Biochemist: What is the target?

Structural biologist: A PqqD family protein from Paenibacillus, possibly just one domain. The site spans several strands and neighbouring helices, and our design is a 73-residue minibinder. All structures and binding effects here come from computation, not measurement.

Biochemist: The target sequence is: MNTLYKRSSLTQAVECEGEWVIIHVSHDTITKLNDTAGSLWAMLNKSMTVNQLVALASSHNMPLTEVAAADIEMLLEQLVHIGLVEKW

The starting binder is: PPFEVIPLGGFSEELRRILRRFHEILTRINERRRREGREPIPSDFLEAARLSPEFDEPDRELREALRRLRREQ

Predicted complex (target, then binder):
């Protein structure tokens, strides 16, 4: 509920033609995100809760009509697990 | 699947070099901005590339390196 998420400061990213490539040099990996996941990740340039992220995505007309806040939270927890997002 | 994790392999040093160049440029720009009373550009390549054309070269280098990496996968 009050958990804050932010994209990791240990990563860098490029976006090209709807493809998101996130570099985690300390893990010697890149991660390719689909358009939805990458867009949400990119919006986390400052810490926010799931509800704040959902509101921001809605204001940008992202096609989230079938995506519940619980689905977004599940995605964010997956991104935390692989090191692309931090939470507090 | 929303994401796929791919190892860098032999590209690790090239990408580190490009990101070091990004940091050097960022430092130089932010010293100038501090003298001008302006807010610093964040240490975030995605945001920095939108705010200053001085990052165009490392942005191009990074995109090219990533294309090569994916072709070799």
């Amino acid at each position: 509920m009050n958990t804050l998420y932010k994209r990791s400061s240990l990563t860098q990213a490029v976006e090209c033609e709807g493809e998101w490539v996130i570099i985690h040099v300390s893990h010697d990996t890149i991660t390719k995100l689909n358009d939805t996941a990458g867009s949400l990740w990119a919006m986390l340039n400052k810490s926010m809760t799931v509800n704040q992220l959902v509101a921001l995505a809605s204001s940008h007309n992202m096609p989230l009509t079938e995506v519940a806040a619980a689905d977004i939270e599940m995605l964010l927890e997956q991104l935390v697990h692989i090191g692309l997002v931090e939470k507090w | 699947p929303p994401f796929e994790v791919i190892p860098l392999g032999g590209f690790s040093e090239e990408l580190r070099r490009i990101l070091r160049r990004f940091h050097e440029i960022l430092t130089r720009i932010n010293e100038r901005r501090r003298r001008e009373g302006r807010e610093p550009i964040p240490s975030d390549f995605l945001e920095a590339a939108r705010l200053s054309p001085e990052f165009d070269e490392p942005d191009r280098e990074l995109r090219e390196a990533l294309r090569r990496l994916r072709r070799e996968q």

Each trial mutates the parent, the best design so far. Would L69W bind more weakly or more strongly?

Structural biologist: More weakly, by prediction. In the binder's third helix, Leu69 touches target Ile30. Tryptophan also reaches target Lys32, but binder Leu62 loses target Ile23, so the bulk may disturb nearby packing.

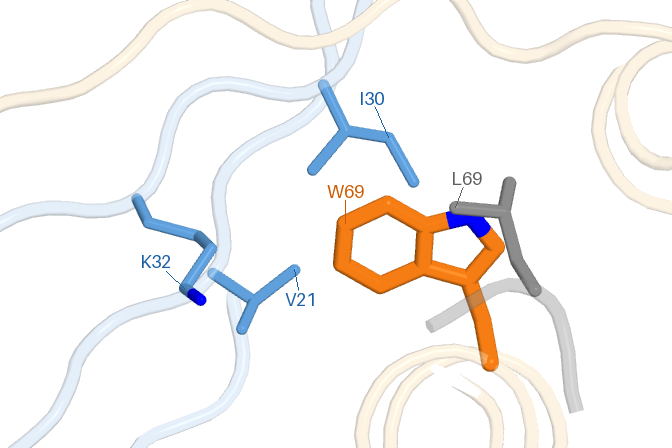
L69W beside target Val21, Ile30 and Lys32, with the old side chain gray, the new one orange and target residues blue. In every panel, a dashed line is a polar contact in that particular model; the description keeps to bonds found in a majority of the models.

Biochemist: Is V5N/R16K a better binder?

Structural biologist: It is predicted to be far poorer. The binder's strand residue Val5 lay against target Thr29, and its first-helix Arg16 formed a salt bridge with target Asp28. Now no reliable binding arrangement emerges, and neither mutation can be blamed alone.

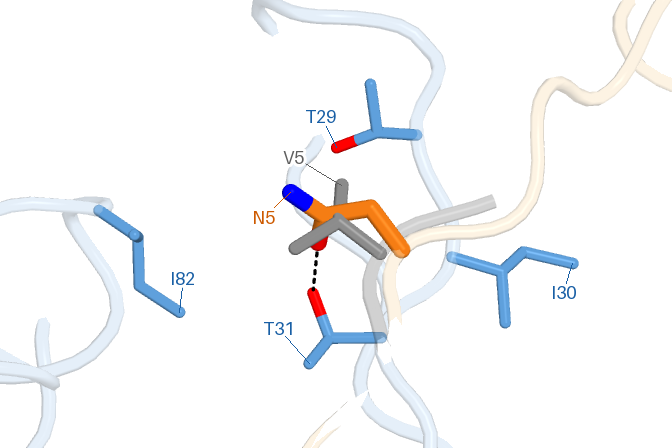
V5N near target Thr29, Ile30, Thr31 and Ile82.

Biochemist: Does F11I count as a gain of binding?

Structural biologist: Yes, a predicted gain, making it the parent. Binder loop residue Phe11 had no stable contact. Isoleucine nestles among target Ile23, Val25, Asp28 and Ile30, its backbone hydrogen-bonding to Asp28. The binder shifts, bringing its Phe3 against target Thr36 and Ala37. A smaller aliphatic group probably fits this largely hydrophobic patch better than a ring.

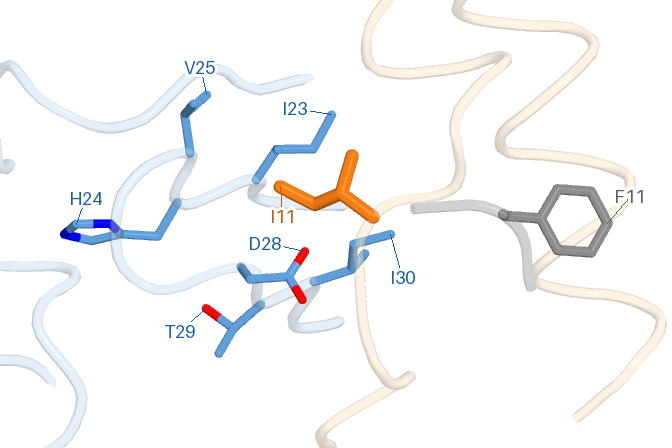
F11I near target Ile23, Val25, Asp28 and Ile30, with the old binder overlaid on the new pose.

Biochemist: Does I6S/R70M outperform that parent?

Structural biologist: In the model it does, and both mutations carry forward. Binder strand position 6 keeps its backbone bond and packing with target Lys32. In the third helix, Arg70 gives up salt bridges to target Glu17 and Glu19; methionine retains target Val21 and adds Cys16 and Lys32. Nonpolar packing may help, but the mutations' effects cannot be separated.

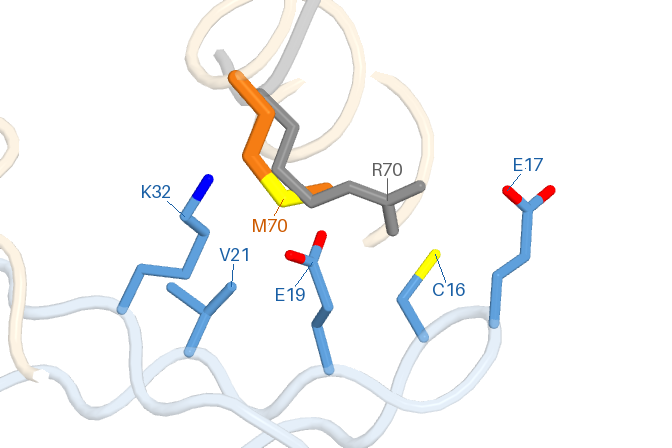
R70M among target Cys16, Glu17, Glu19, Val21 and Lys32.

Biochemist: Were the binder to carry E4G, how would it fare?

Structural biologist: Likely on par with the parent. Glycine, just before the binder's strand, loses packing against target Asn34 but keeps the backbone hydrogen bonds, which seem to matter more.

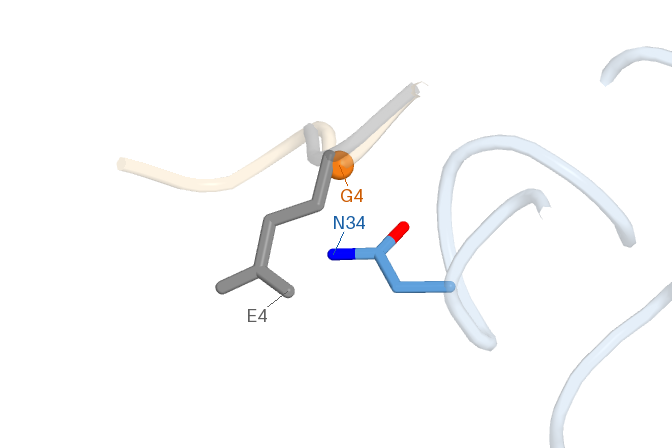
E4G beside target Asn34.

Biochemist: What does S6N do to the strength of the complex?

Structural biologist: Nothing notable is predicted. Asparagine stops resting against target Lys32, yet the backbone pairing survives.

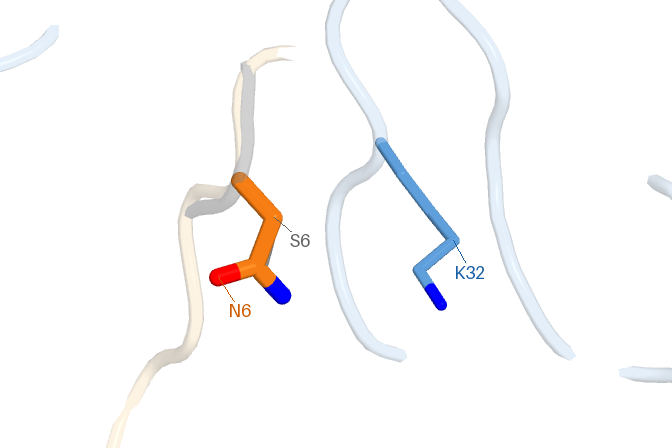
S6N beside target Lys32.

Biochemist: Would D44E/R67Y bind more weakly or more strongly?

Structural biologist: Probably neither. Binder loop residue Asp44 had a salt bridge to target Arg7, which the longer glutamate only grazes. Tyrosine in the third helix settles against target Cys16, which Arg67 merely brushed. The effects may cancel, or both be small.

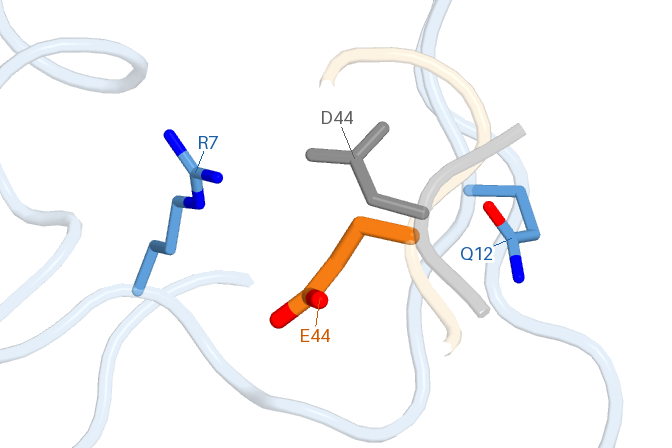
D44E near target Arg7 and Gln12.

Biochemist: Is the S43H version a better binder?

Structural biologist: No, they are predicted to be level. This binder loop position keeps its backbone bond to target Gln12, and histidine adds another hydrogen bond there, perhaps worth little because water competes for it.

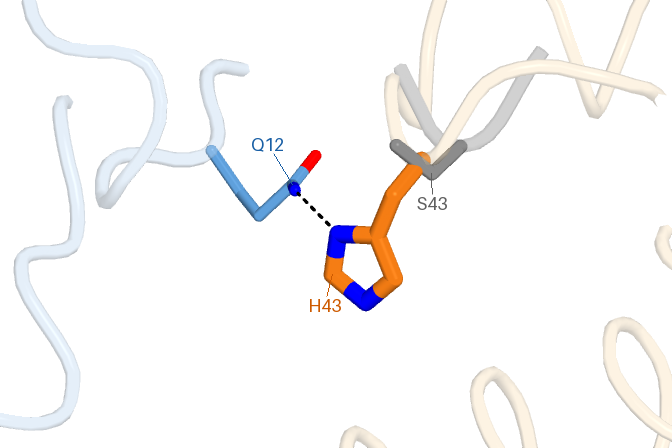
S43H beside target Gln12.

Biochemist: Should I consider I11N a gain of binding?

Structural biologist: No, the model says it loses binding. Isoleucine's hold on the patch around target Ile23 disappears, as does the backbone bond from binder Gly9 to target Ile30. A polar amide presumably suits that greasy surface poorly.

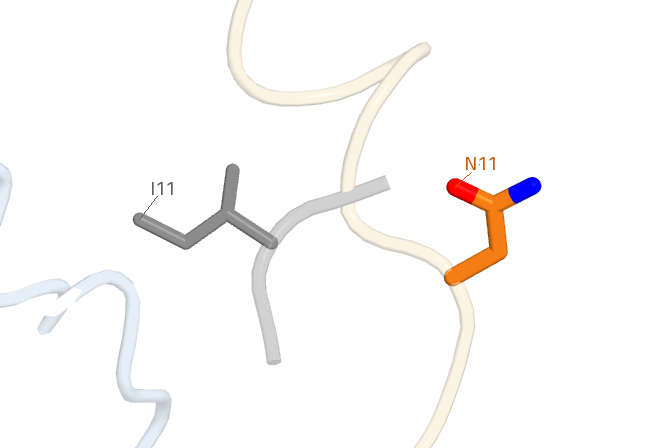
I11N with the old binder overlaid on the new pose, and no target residue close enough to draw.

Biochemist: Does R63H/L69W outperform the parent?

Structural biologist: It is expected to underperform badly. In the binder's third helix, histidine preserves arginine's contact with target Val14 and hydrogen bond to the Glu15 backbone. Trp69 loses target Ile30 and finds no lasting replacement. Its earlier showing makes tryptophan suspect, though histidine may contribute.

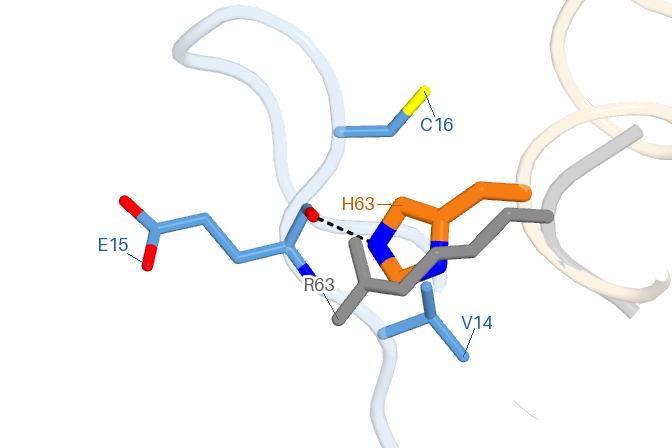
R63H near target Val14, Glu15 and Cys16.

Biochemist: How would a binder carrying I11A/R63L fare?

Structural biologist: Likely far worse. Both positions lose their steady contacts, and binder Phe45 releases target Gln12. Alanine is probably too small for isoleucine's patch, and a leucine side chain cannot hydrogen-bond to target Glu15. How the damage divides is unclear.

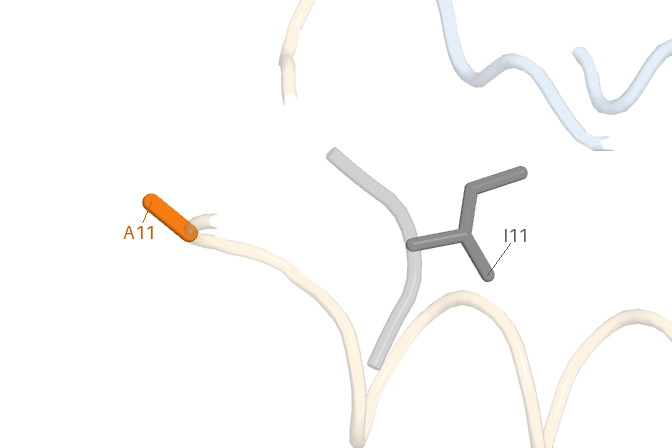
I11A with the old binder overlaid on the new pose, and no target residue within drawing range.

Biochemist: What does E4L do to the complex's strength?

Structural biologist: Little, as computed. Leucine keeps glutamate's backbone bonds and packing with target Asn34, suggesting the charge is dispensable.

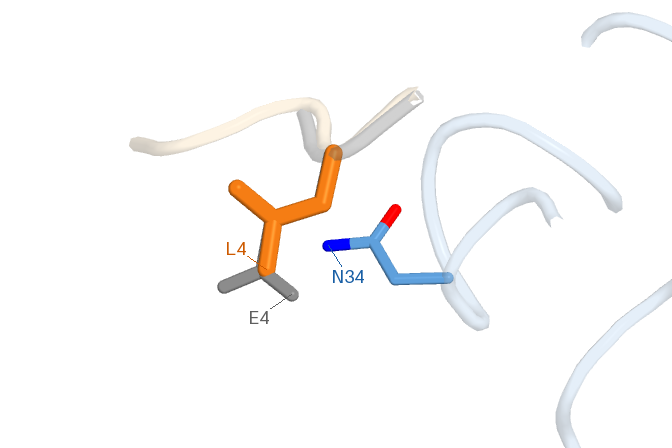
E4L beside target Asn34.

Biochemist: Would L62I bind more weakly or more strongly?

Structural biologist: Roughly equally, most likely. This third-helix position keeps target Val14 and adds Ile23, while binder Phe45 also reaches Val14. The contacts don't explain why nothing is gained.

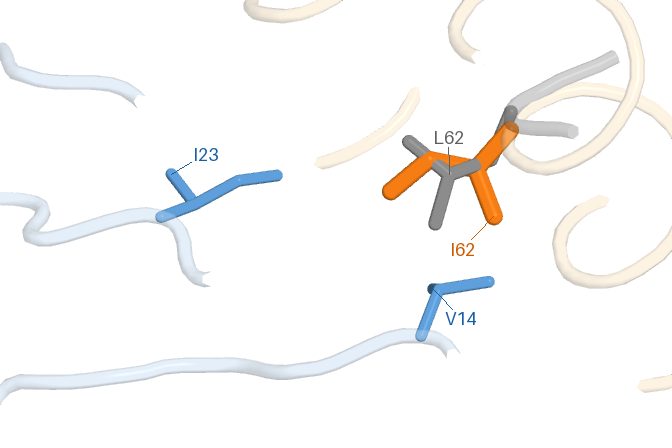
L62I near target Val14 and Ile23.

Biochemist: Is I11L a better binder?

Structural biologist: No, they are modelled as on par. Leucine covers the same patch, keeps the backbone bond to target Asp28 and adds target Thr29. Either isomer seems to supply the right hydrophobic bulk.

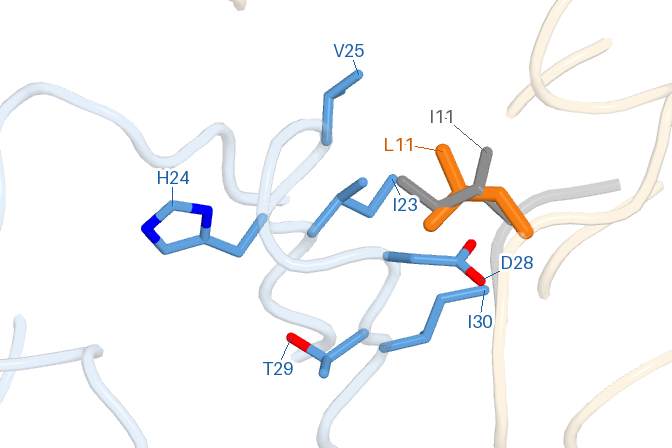
I11L among target Ile23, Val25, Asp28, Thr29 and Ile30.

Biochemist: Is L66Q a gain of binding?

Structural biologist: No, the prediction is neutral. In the third helix, glutamine keeps leucine's contacts with target Val14 and Val21, loses Ile23, and hydrogen-bonds to the target's Glu19 backbone. That bond may offset the lost packing.

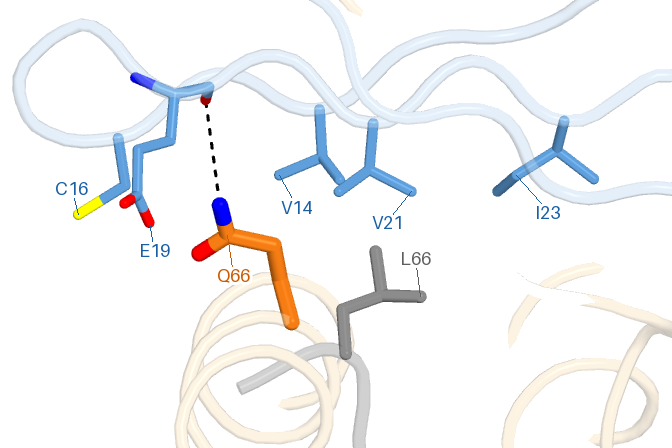
L66Q near target Val14, Glu19, Val21 and Ile23.

Biochemist: Does F45Y/L46I outperform the parent?

Structural biologist: They are expected to perform alike. In the binder's second helix, tyrosine engages target Gln12 just as phenylalanine did, while position 46 trades target Trp20 for Ala13.

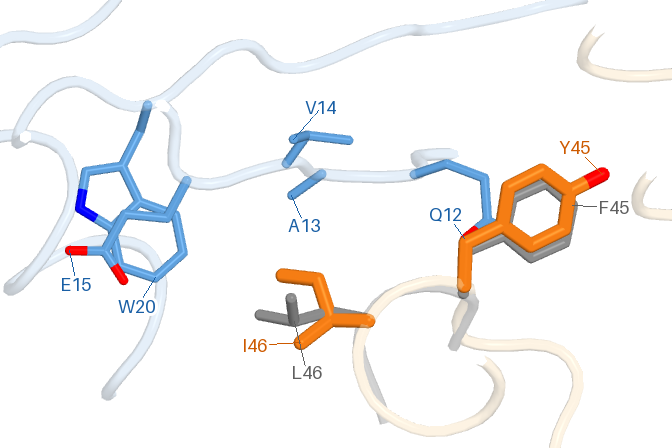
L46I and F45Y near target Gln12, Ala13, Val14 and Trp20.

Biochemist: Were the binder to carry L46M, how would it fare?

Structural biologist: Likely better, so it becomes the parent. Leucine touched only target Trp20; methionine spans Ala13, Val14 and Trp20. Its long, flexible chain probably bridges a surface that the branched side chains cover only partly.

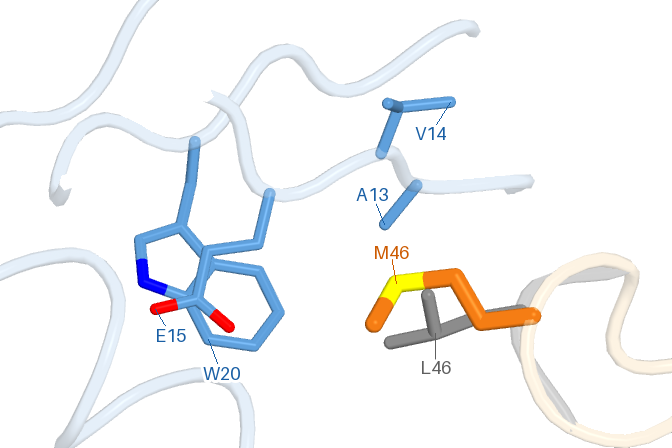
L46M against target Ala13, Val14 and Trp20.

Biochemist: Which design is best overall?

Structural biologist: That one, carrying I6S/F11I/L46M/R70M. It is predicted to bind far better than the start, with a confidently modelled interface.

Its sequence is: PPFEVSPLGGISEELRRILRRFHEILTRINERRRREGREPIPSDFMEAARLSPEFDEPDRELREALRRLMREQ

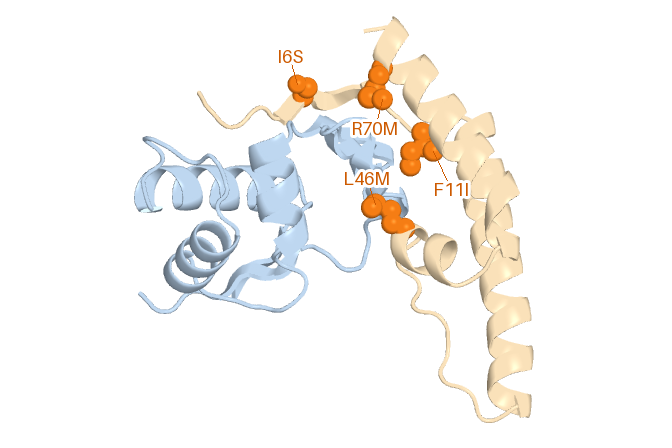
The final complex, target pale blue and binder pale orange, with side chains that differ from the start as orange spheres.

Biochemist: So what does this target want from a binder?

Structural biologist: The predictions favor backbone pairing with target Ile30, Lys32 and Asn34, where binder positions 4 and 6 tolerate varied side chains. Around that, they favor well-fitted hydrophobic groups: isoleucine or leucine at binder position 11 against target Ile23, Val25 and Ile30, methionine at 46 across target Ala13, Val14 and Trp20, and leucine at 69 against target Ile30. Met70 beside target Val21 may help, though it arrived with Ser6.

The best model also rests binder Phe3 and Val5 against the target's helices, bridges binder Arg16 to target Asp28, and bonds binder Arg63 to the target's Glu15 backbone, though none was varied alone. The predictions argue against asparagine, phenylalanine and probably alanine at binder position 11, tryptophan at 69, and the V5N/R16K combination.